User: How does this starting nanobody sit on its target, a DUF6884 domain-containing protein from Bacteroidota?

Target: MYRFIYFVDSMKIHATYCSAEKSSAPGEIPAIERYQSRRIHWVNQRALKNGEDFFILSGKHGLIKAEEKITFYDYLLKSDALKEHVQLLSRQLSKLGIQQVTFFARSVYVDPNISPYLKSIEESCRLSQVSLEIIEELFEV

Starting binder: EVQLVESGGGLVQAGGSLRLSCVASGIKNDQFSFAWYRQPPGNERDWVATITYGSLQYADSVKGRFTVSRDNAKNTLYLQMNSLEPEDTATYYCWDSFEPIWGQGTLVTVSS

Predicted starting complex, target first:
């Protein structure tokens, strides 16, 4: 018998950034419920259909799973915190063994507030030698 | 176009059981992301349970007592509530996180 192998898949993930709009529900609730965003749910479902893991890129928490319980917070990642956020993401990418990220985003032309999030995932993937593909989606509400 | 209609609420004594239904129309099964929330009188809506693909999550206060299930043929989600306590008294809401949209709510009253 030859190398019947099989493929040990490198860890590939779908990801997208968090939302400014958040549930006010008290206590800790799953991140997928805390962030109120159709985009986040769409990307999560796409990841599941493709057999890939899904992460939300939080300005406060870095990469988090949909099921991770988080409290309410009001924070927008800005350029002055970018270096620390890049370091956080680099550690997470390495610890989780992530080798490929497919990142879904709206255009920065449409939503300039996402620029630090894009820069953070771009730089952290570069530093960690993680393959990054950014898919720009036009989102109709 | 999307509509959520909760039903099954009512008055029940402590220790009893009740089954809530949420009938969803205008959505596809494979895009379905759904949660139960509850609003006790005079308080904010609290998260109760979430169902997504491959994941069921419950608030600590209801774990082991409440169970979410679904009937794909009827586009209906259920909340089975057992061992009810007076603190479970609330209006229960079905929530479609994908749209997003709330249902109208169904009142559950648990008496001592």
């Amino acid at each position: 018998m030859y190398r019947f192998i099989y493929f040990v898949d490198s860890m590939k993930i779908h990801a997208t950034y968090c939302s400014a709009e958040k549930s006010s529900a008290p206590g800790e609730i799953p991140a997928i419920e805390r962030y109120q965003s159709r985009r986040i749910h769409w990307v999560n479902q796409r990841a599941l259909k493709n057999g890939e893991d899904f992460f939300i890129l939080s300005g406060k928490h870095g990469l988090i799973k949909a099921e991770e319980k988080i409290t309410f917070y009001d924070y927008l990642l800005k350029s002055d915190a970018l270096k620390e956020h890049v370091q956080l993401l680099s550690r997470q990418l390495s610890k989780l063994g992530i080798q490929q990220v497919t990142f879904f985003a709206r255009s920065v032309y449409v939503d300039p507030n996402i620029s630090p999030y894009l820069k953070s995932i771009e730089e952290s993937c570069r530093l960690s030698q993680v393959s990054l593909e950014i898919i720009e989606e036009l989102f109709e509400v | 176009e999307v509509q959520l209609v909760e039903s099954g609420g009512g008055l029940v004594q402590a220790g009893g059981s009740l089954r809530l239904s949420c009938v969803a129309s205008g959505i596809k099964n494979d895009q379905f992301s759904f949660a139960w929330y509850r609003q006790p009188p005079g308080n904010e809506r609290d998260w109760v349970a979430t169902i997504t693909y491959g994941s069921l999550q419950y608030a600590d206060s209801v774990k082991g007592r409440f169970t979410v299930s679904r009937d794909n043929a009827k586009n209906t989600l259920y909340l089975q509530m057992n061992s009810l306590e007076p603190e479970d008294t609330a209006t229960y809401y079905c929530w479609d996180s994908f749209e997003p949209i709330w249902g109208q709510g169904t009142l559950v009253t648990v008496s001592s």

Expert: Numbered sequentially along each chain, rather than by an antibody scheme, binder Tyr37 and Thr50 hydrogen-bond to target Glu33, while framework Trp47 lies against target Ile29, Pro30, Glu33 and Lys69. Phe98 in CDR3 rests on a target helix at His41, Trp42 and Gln45. All structures and binding effects here are predictions, not experimental findings.

User: Is the first step, glutamate in place of binder Gln31, likely to harm binding?

Expert: No, it is predicted to help. Gln31 in CDR1 only grazes target Gln45, whereas glutamate's negative charge allows a salt bridge with target Arg38. This becomes the current lead.

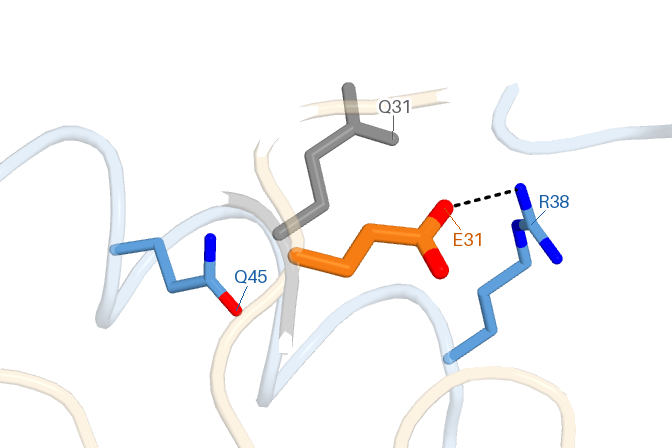
Glutamate (orange) in place of Gln31 (gray), with target Arg38 and Gln45 (blue). These views use one predicted model apiece and draw its polar contacts as dashes; the description keeps to bonds found in a majority of the models.

User: What follows from asparagine in place of Thr52, glycine in place of Tyr53 and isoleucine in place of Gln57?

Expert: Predicted binding strengthens, and all three CDR2 swaps are kept. Asn52 hydrogen-bonds to target Asn44 and Glu67, where threonine merely brushed Asn44. Gly53 gives up packing against target Leu48 and Lys49, while Ile57 still covers target Pro30 and Glu67. The new bonds may explain the gain, but no swap is isolated.

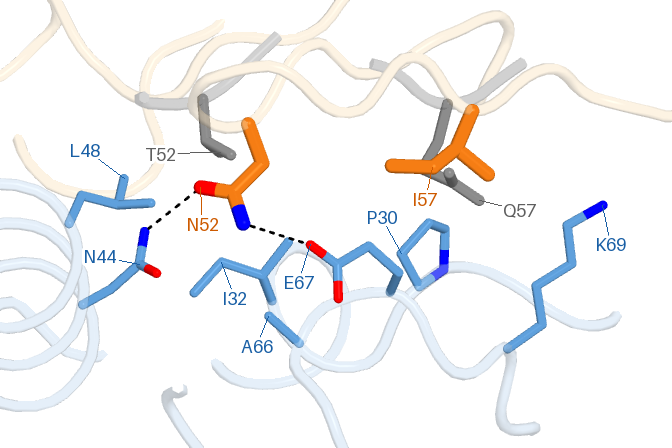
The swaps to Asn52 and Ile57, with target Pro30, Asn44 and Glu67.

User: Do glutamate in place of Asp30 and asparagine in place of Ser55 help or hurt?

Expert: Neither, as modelled, so the current lead stands. Position 30 loses only a faint touch on target Gln45, and asparagine reproduces serine's hydrogen bond to target Glu67.

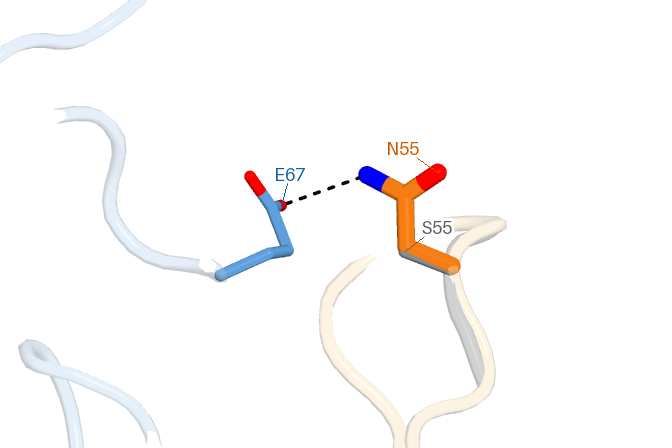
Asparagine in place of Ser55, with target Glu67.

User: Consider proline in place of Ser33, aspartate in place of Ser55 and asparagine in place of Ser97. Do they raise, lower or preserve binding?

Expert: They lower predicted binding sharply and are dropped. Asp55 puts negative charge beside target Glu67, which loses its hydrogen bonds from binder positions 52 and 55. Repulsion may outweigh Pro33's packing on target His41 and Asn97's new bond to the target's Ile32 backbone, though proline could also strain CDR1.

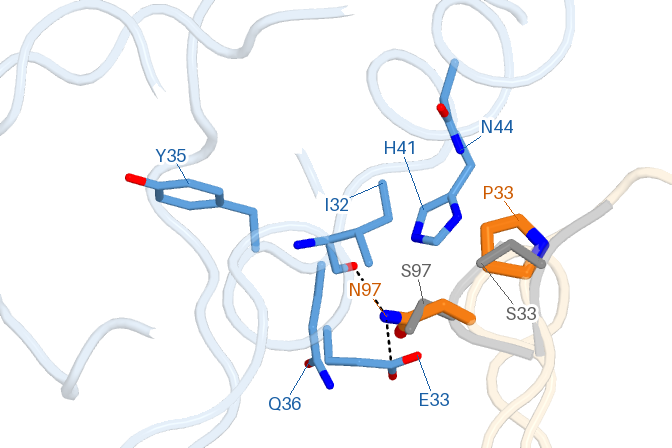
The swaps to Pro33 and Asn97, with target Ile32, Glu33 and His41.

User: How do glycine in place of Ser97 and leucine in place of Phe98 alter recognition?

Expert: Predicted recognition worsens greatly, so neither is kept. Ser97 hydrogen-bonds to target Glu33, and Phe98 lies against target Arg38 and His41. The variant cannot be placed reliably, so blaming the lost aromatic ring is only a guess.

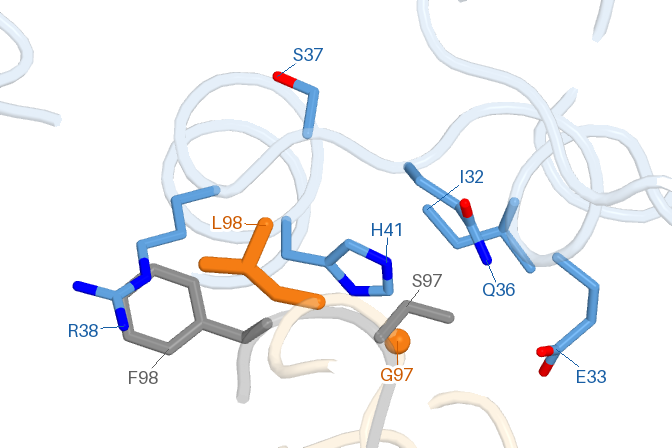
The swaps to Gly97 and Leu98, overlaid on the earlier pose, with target Glu33, Arg38 and His41.

User: Do proline in place of Ala35 and leucine in place of Tyr58 improve affinity?

Expert: No, predicted affinity drops, and the current lead stays. Pro35 meets target Glu33 more fully than alanine, and Leu58 retains the backbone bond to target Lys69, but binder Ser55 stops packing against target Glu67. These small shifts explain little; proline may distort the backbone.

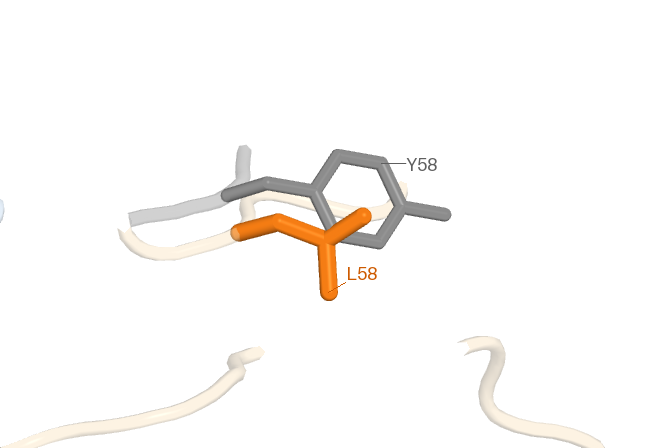
Leucine in place of Tyr58, with no target residue near enough to draw.

User: Are proline in place of Phe32, isoleucine in place of Ser55 and phenylalanine in place of Tyr58 likely to be harmful?

Expert: Yes, they are predicted to be very harmful and are discarded. Pro32 loses the ring's packing along target Gln45, Leu48 and Lys49, and isoleucine's side chain cannot hydrogen-bond to target Glu67. Either loss could matter. Phe58 preserves the backbone bond.

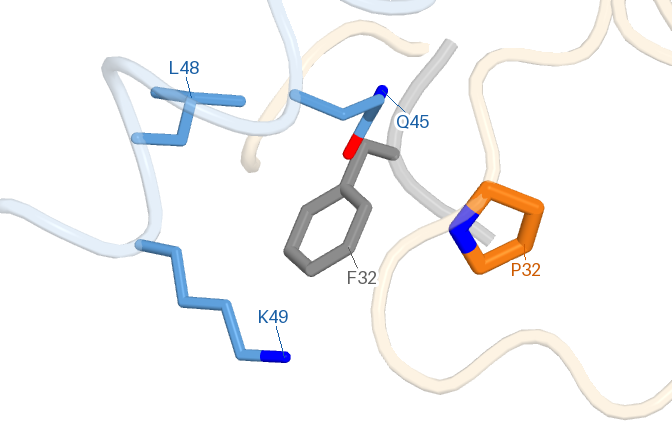
Proline in place of Phe32, with target Gln45, Leu48 and Lys49.

User: What consequence do lysine in place of Ser55 and glutamine in place of Pro100 have?

Expert: Computed binding becomes stronger, and both join the current lead. Lys55 trades serine's hydrogen bond for a salt bridge with target Glu67. Gln100 skims target Gln36, Ser37 and His41, where proline had no lasting contact. Charge pairing is a plausible cause, though either swap may contribute.

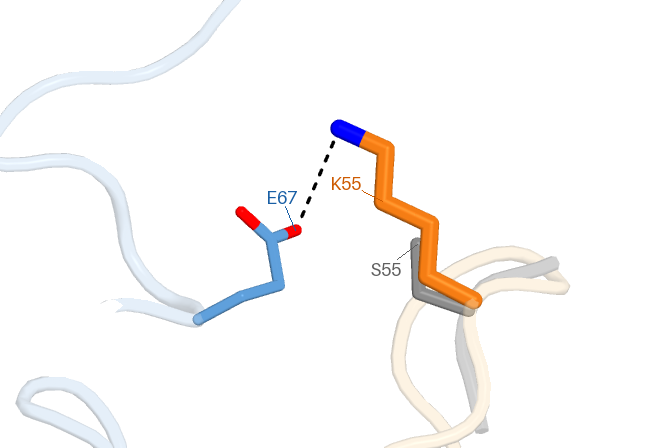
Lysine in place of Ser55, with target Glu67.

User: Do isoleucine in place of Ala35, proline in place of Thr50 and phenylalanine in place of Tyr58 help or hurt?

Expert: They hurt badly in the prediction and are left behind. Ala35 and Thr50 both face target Glu33, with threonine bonding to it. Extra bulk or a rigid proline might disrupt that patch, but no dependable binding arrangement emerges to show how.

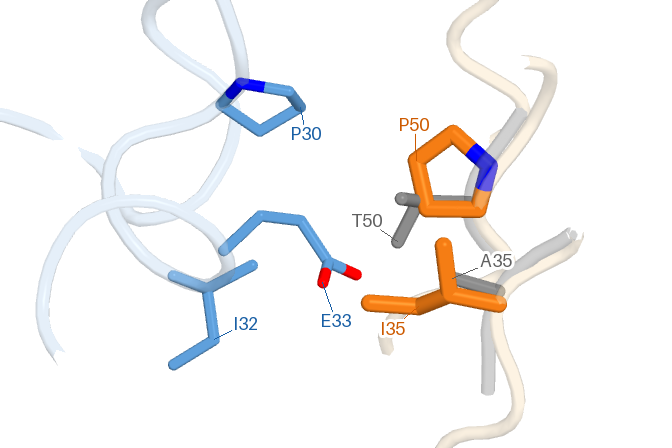
The swaps to Ile35 and Pro50, overlaid on the earlier pose, with target Pro30, Ile32 and Glu33.

User: Consider leucine in place of Thr50. Does it raise, lower or preserve binding?

Expert: It preserves predicted binding, and the current lead keeps threonine. The hydrogen bond to target Glu33 goes, as does some packing by binder Tyr37, Trp47 and Ile57. Leucine's own packing against target Pro30 and Glu33 may compensate.

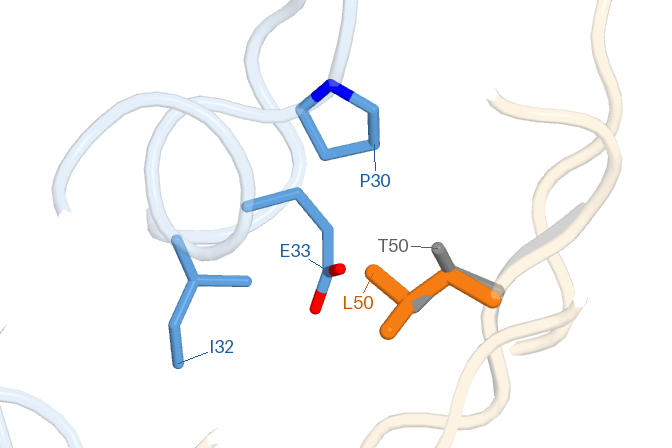
Leucine in place of Thr50, with target Pro30, Ile32 and Glu33.

User: How does valine in place of Ile57 alter recognition?

Expert: Modelled recognition is essentially unchanged, so isoleucine stays. The smaller branched side chain still reaches target Pro30 and Glu67.

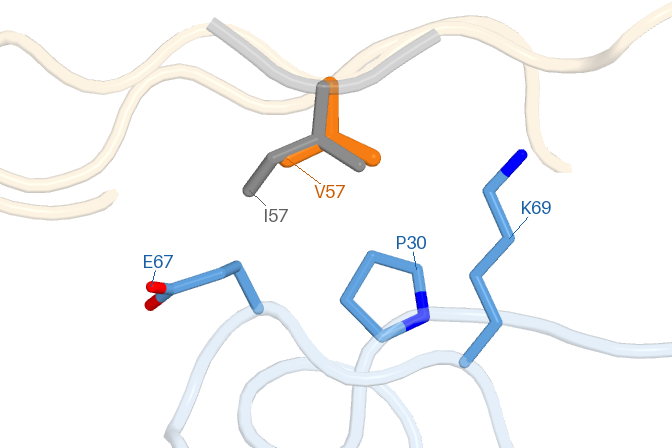
Valine in place of Ile57, with target Pro30, Glu67 and Lys69.

User: Do tyrosine in place of Phe32, leucine in place of Tyr58 and alanine in place of Gln100 improve affinity?

Expert: No, expected affinity is steady, and none is adopted. Tyr32 still rests on target Gln45, Leu58 keeps the backbone bond to target Lys69, and Ala100 sheds only glancing contacts. Tolerance of Leu58 here hints that Pro35 caused the earlier drop.

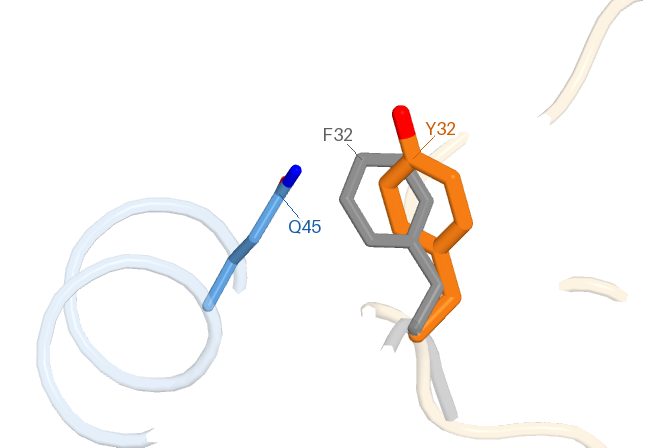
Tyrosine in place of Phe32, with target Gln45.

User: Are asparagine in place of Lys55 and proline in place of Ser97 likely to be harmful?

Expert: Yes, a large loss is predicted, so the current lead holds. Asn55 forfeits the salt bridge with target Glu67. Pro97 still lies against target His41 but may constrain CDR3. This step cannot separate the two effects.

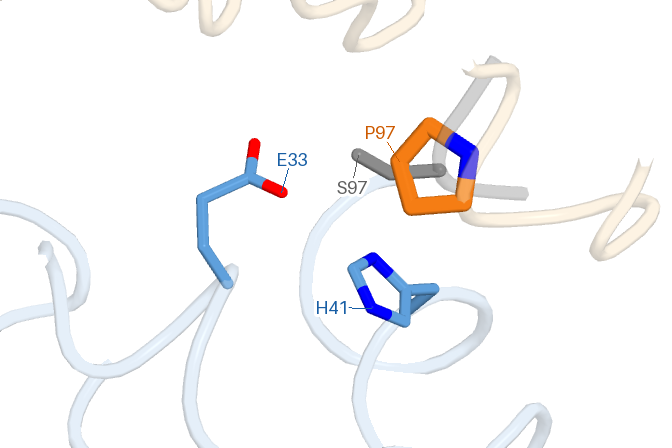
Proline in place of Ser97, with target Glu33 and His41.

User: What does isoleucine in place of Glu31 do to binding?

Expert: Predicted binding is about the same, and glutamate remains. Neither side chain makes lasting target contact: the earlier bridge to target Arg38 is already absent in the current lead.

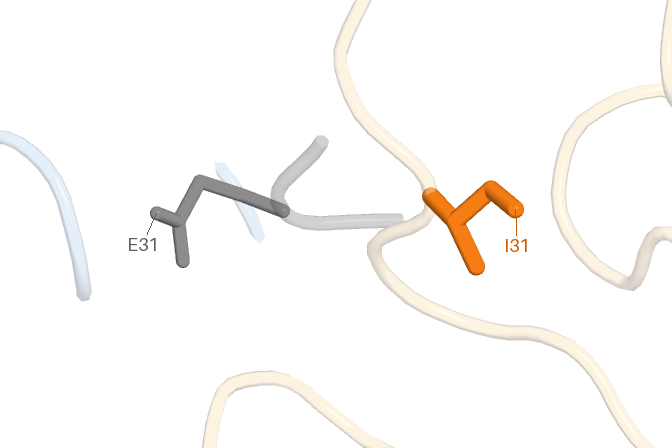
Isoleucine in place of Glu31, with the old binder overlaid on the new pose and no target residue near enough to draw.

User: Do leucine in place of Phe32 and glycine in place of Ser97 help or hurt?

Expert: They help, as predicted, and both enter the current lead. Just before this step, Phe32 packs only against target Gln45; Leu32 bonds to that residue through its backbone and fits against target Leu48 and Lys49. Gly97 loosens its contact with target His41. The nonpolar fit may drive the gain, and glycine's presence here points to Leu98 as the likelier cause of the earlier loss.

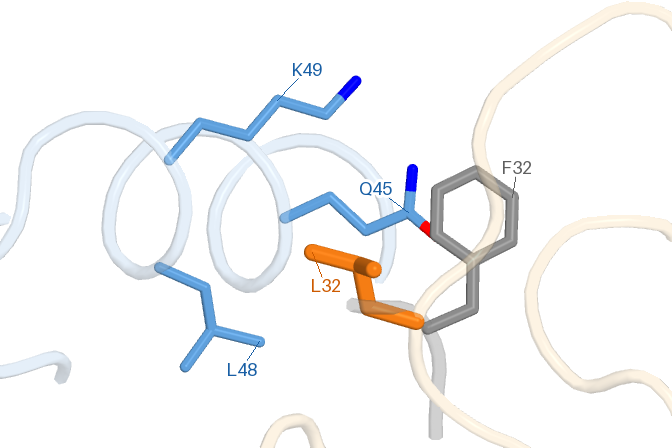
Leucine in place of Phe32, with target Gln45, Leu48 and Lys49.

User: Consider lysine in place of Ile57. Does it raise, lower or preserve binding?

Expert: It lowers computed binding and is dropped. Lysine touches target Glu67 without forming a salt bridge and loses contact with target Pro30, whose ring probably prefers a nonpolar partner.

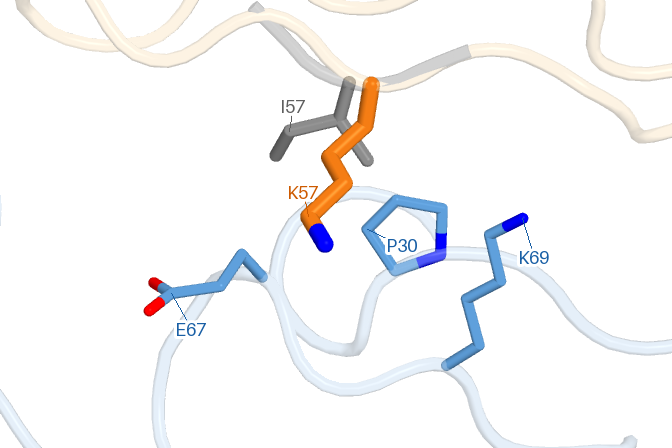
Lysine in place of Ile57, with target Pro30, Glu67 and Lys69.

User: How does valine in place of Thr50 alter recognition?

Expert: Predicted recognition is far worse, so threonine stays. Valine lacks the hydroxyl that bonds to target Glu33, and binder Tyr37 and Ile57 lose some packing. Leucine tolerates similar losses, so reach may be the difference: valine scarcely meets target Pro30 and Glu33, offering little in return.

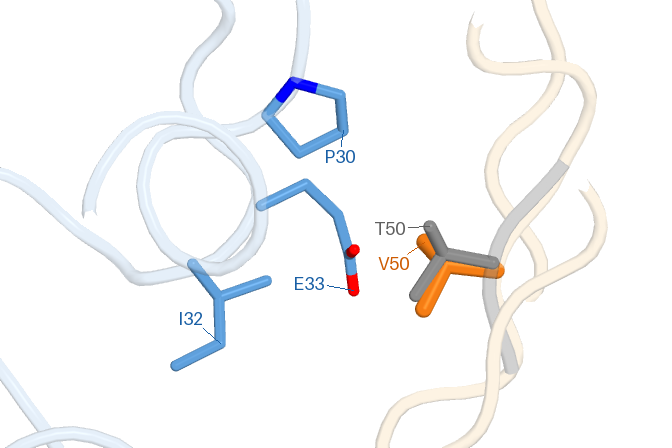
Valine in place of Thr50, with target Pro30, Ile32 and Glu33.

User: Which design is best overall?

Expert: The current lead, carrying Glu31, Leu32, Asn52, Gly53, Lys55, Ile57, Gly97 and Gln100. It is predicted to bind far better than the start, with a confidently modelled interface.

Final binder: EVQLVESGGGLVQAGGSLRLSCVASGIKNDELSFAWYRQPPGNERDWVATINGGKLIYADSVKGRFTVSRDNAKNTLYLQMNSLEPEDTATYYCWDGFEQIWGQGTLVTVSS

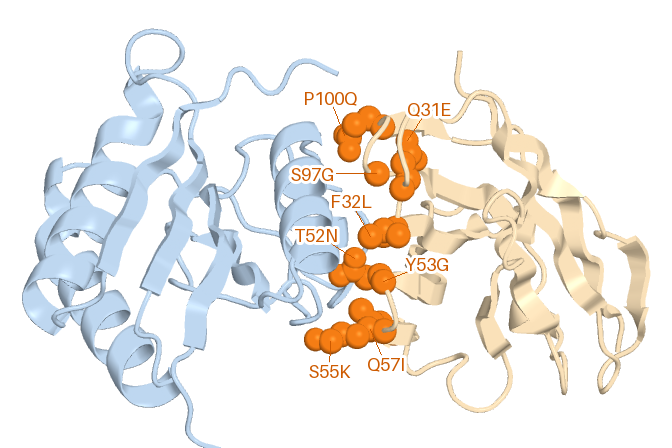
The final complex, with the target pale blue, the binder pale orange and the changed side chains as orange spheres.

User: What does this target want from a binder?

Expert: The predictions favor a core of binder Tyr37, Trp47 and Thr50 around target Glu33, although the two aromatics are never varied. Position 50 seems to need either a hydrogen-bonding hydroxyl or leucine's reach. Along the target's His41 to Lys49 helix, the favored design places aromatic Phe98, nonpolar Leu32 and hydrogen-bonding Asn52. Target Glu67 appears to suit a positive charge at binder 55, and target Pro30 an isoleucine or valine at binder 57.

In the binder, the predictions argue against valine at 50 and lysine at 57. Less certainly, since these come with other swaps, they disfavor aspartate at 55, losing the ring at 98, and proline at 32, 33, 35, 50 or 97.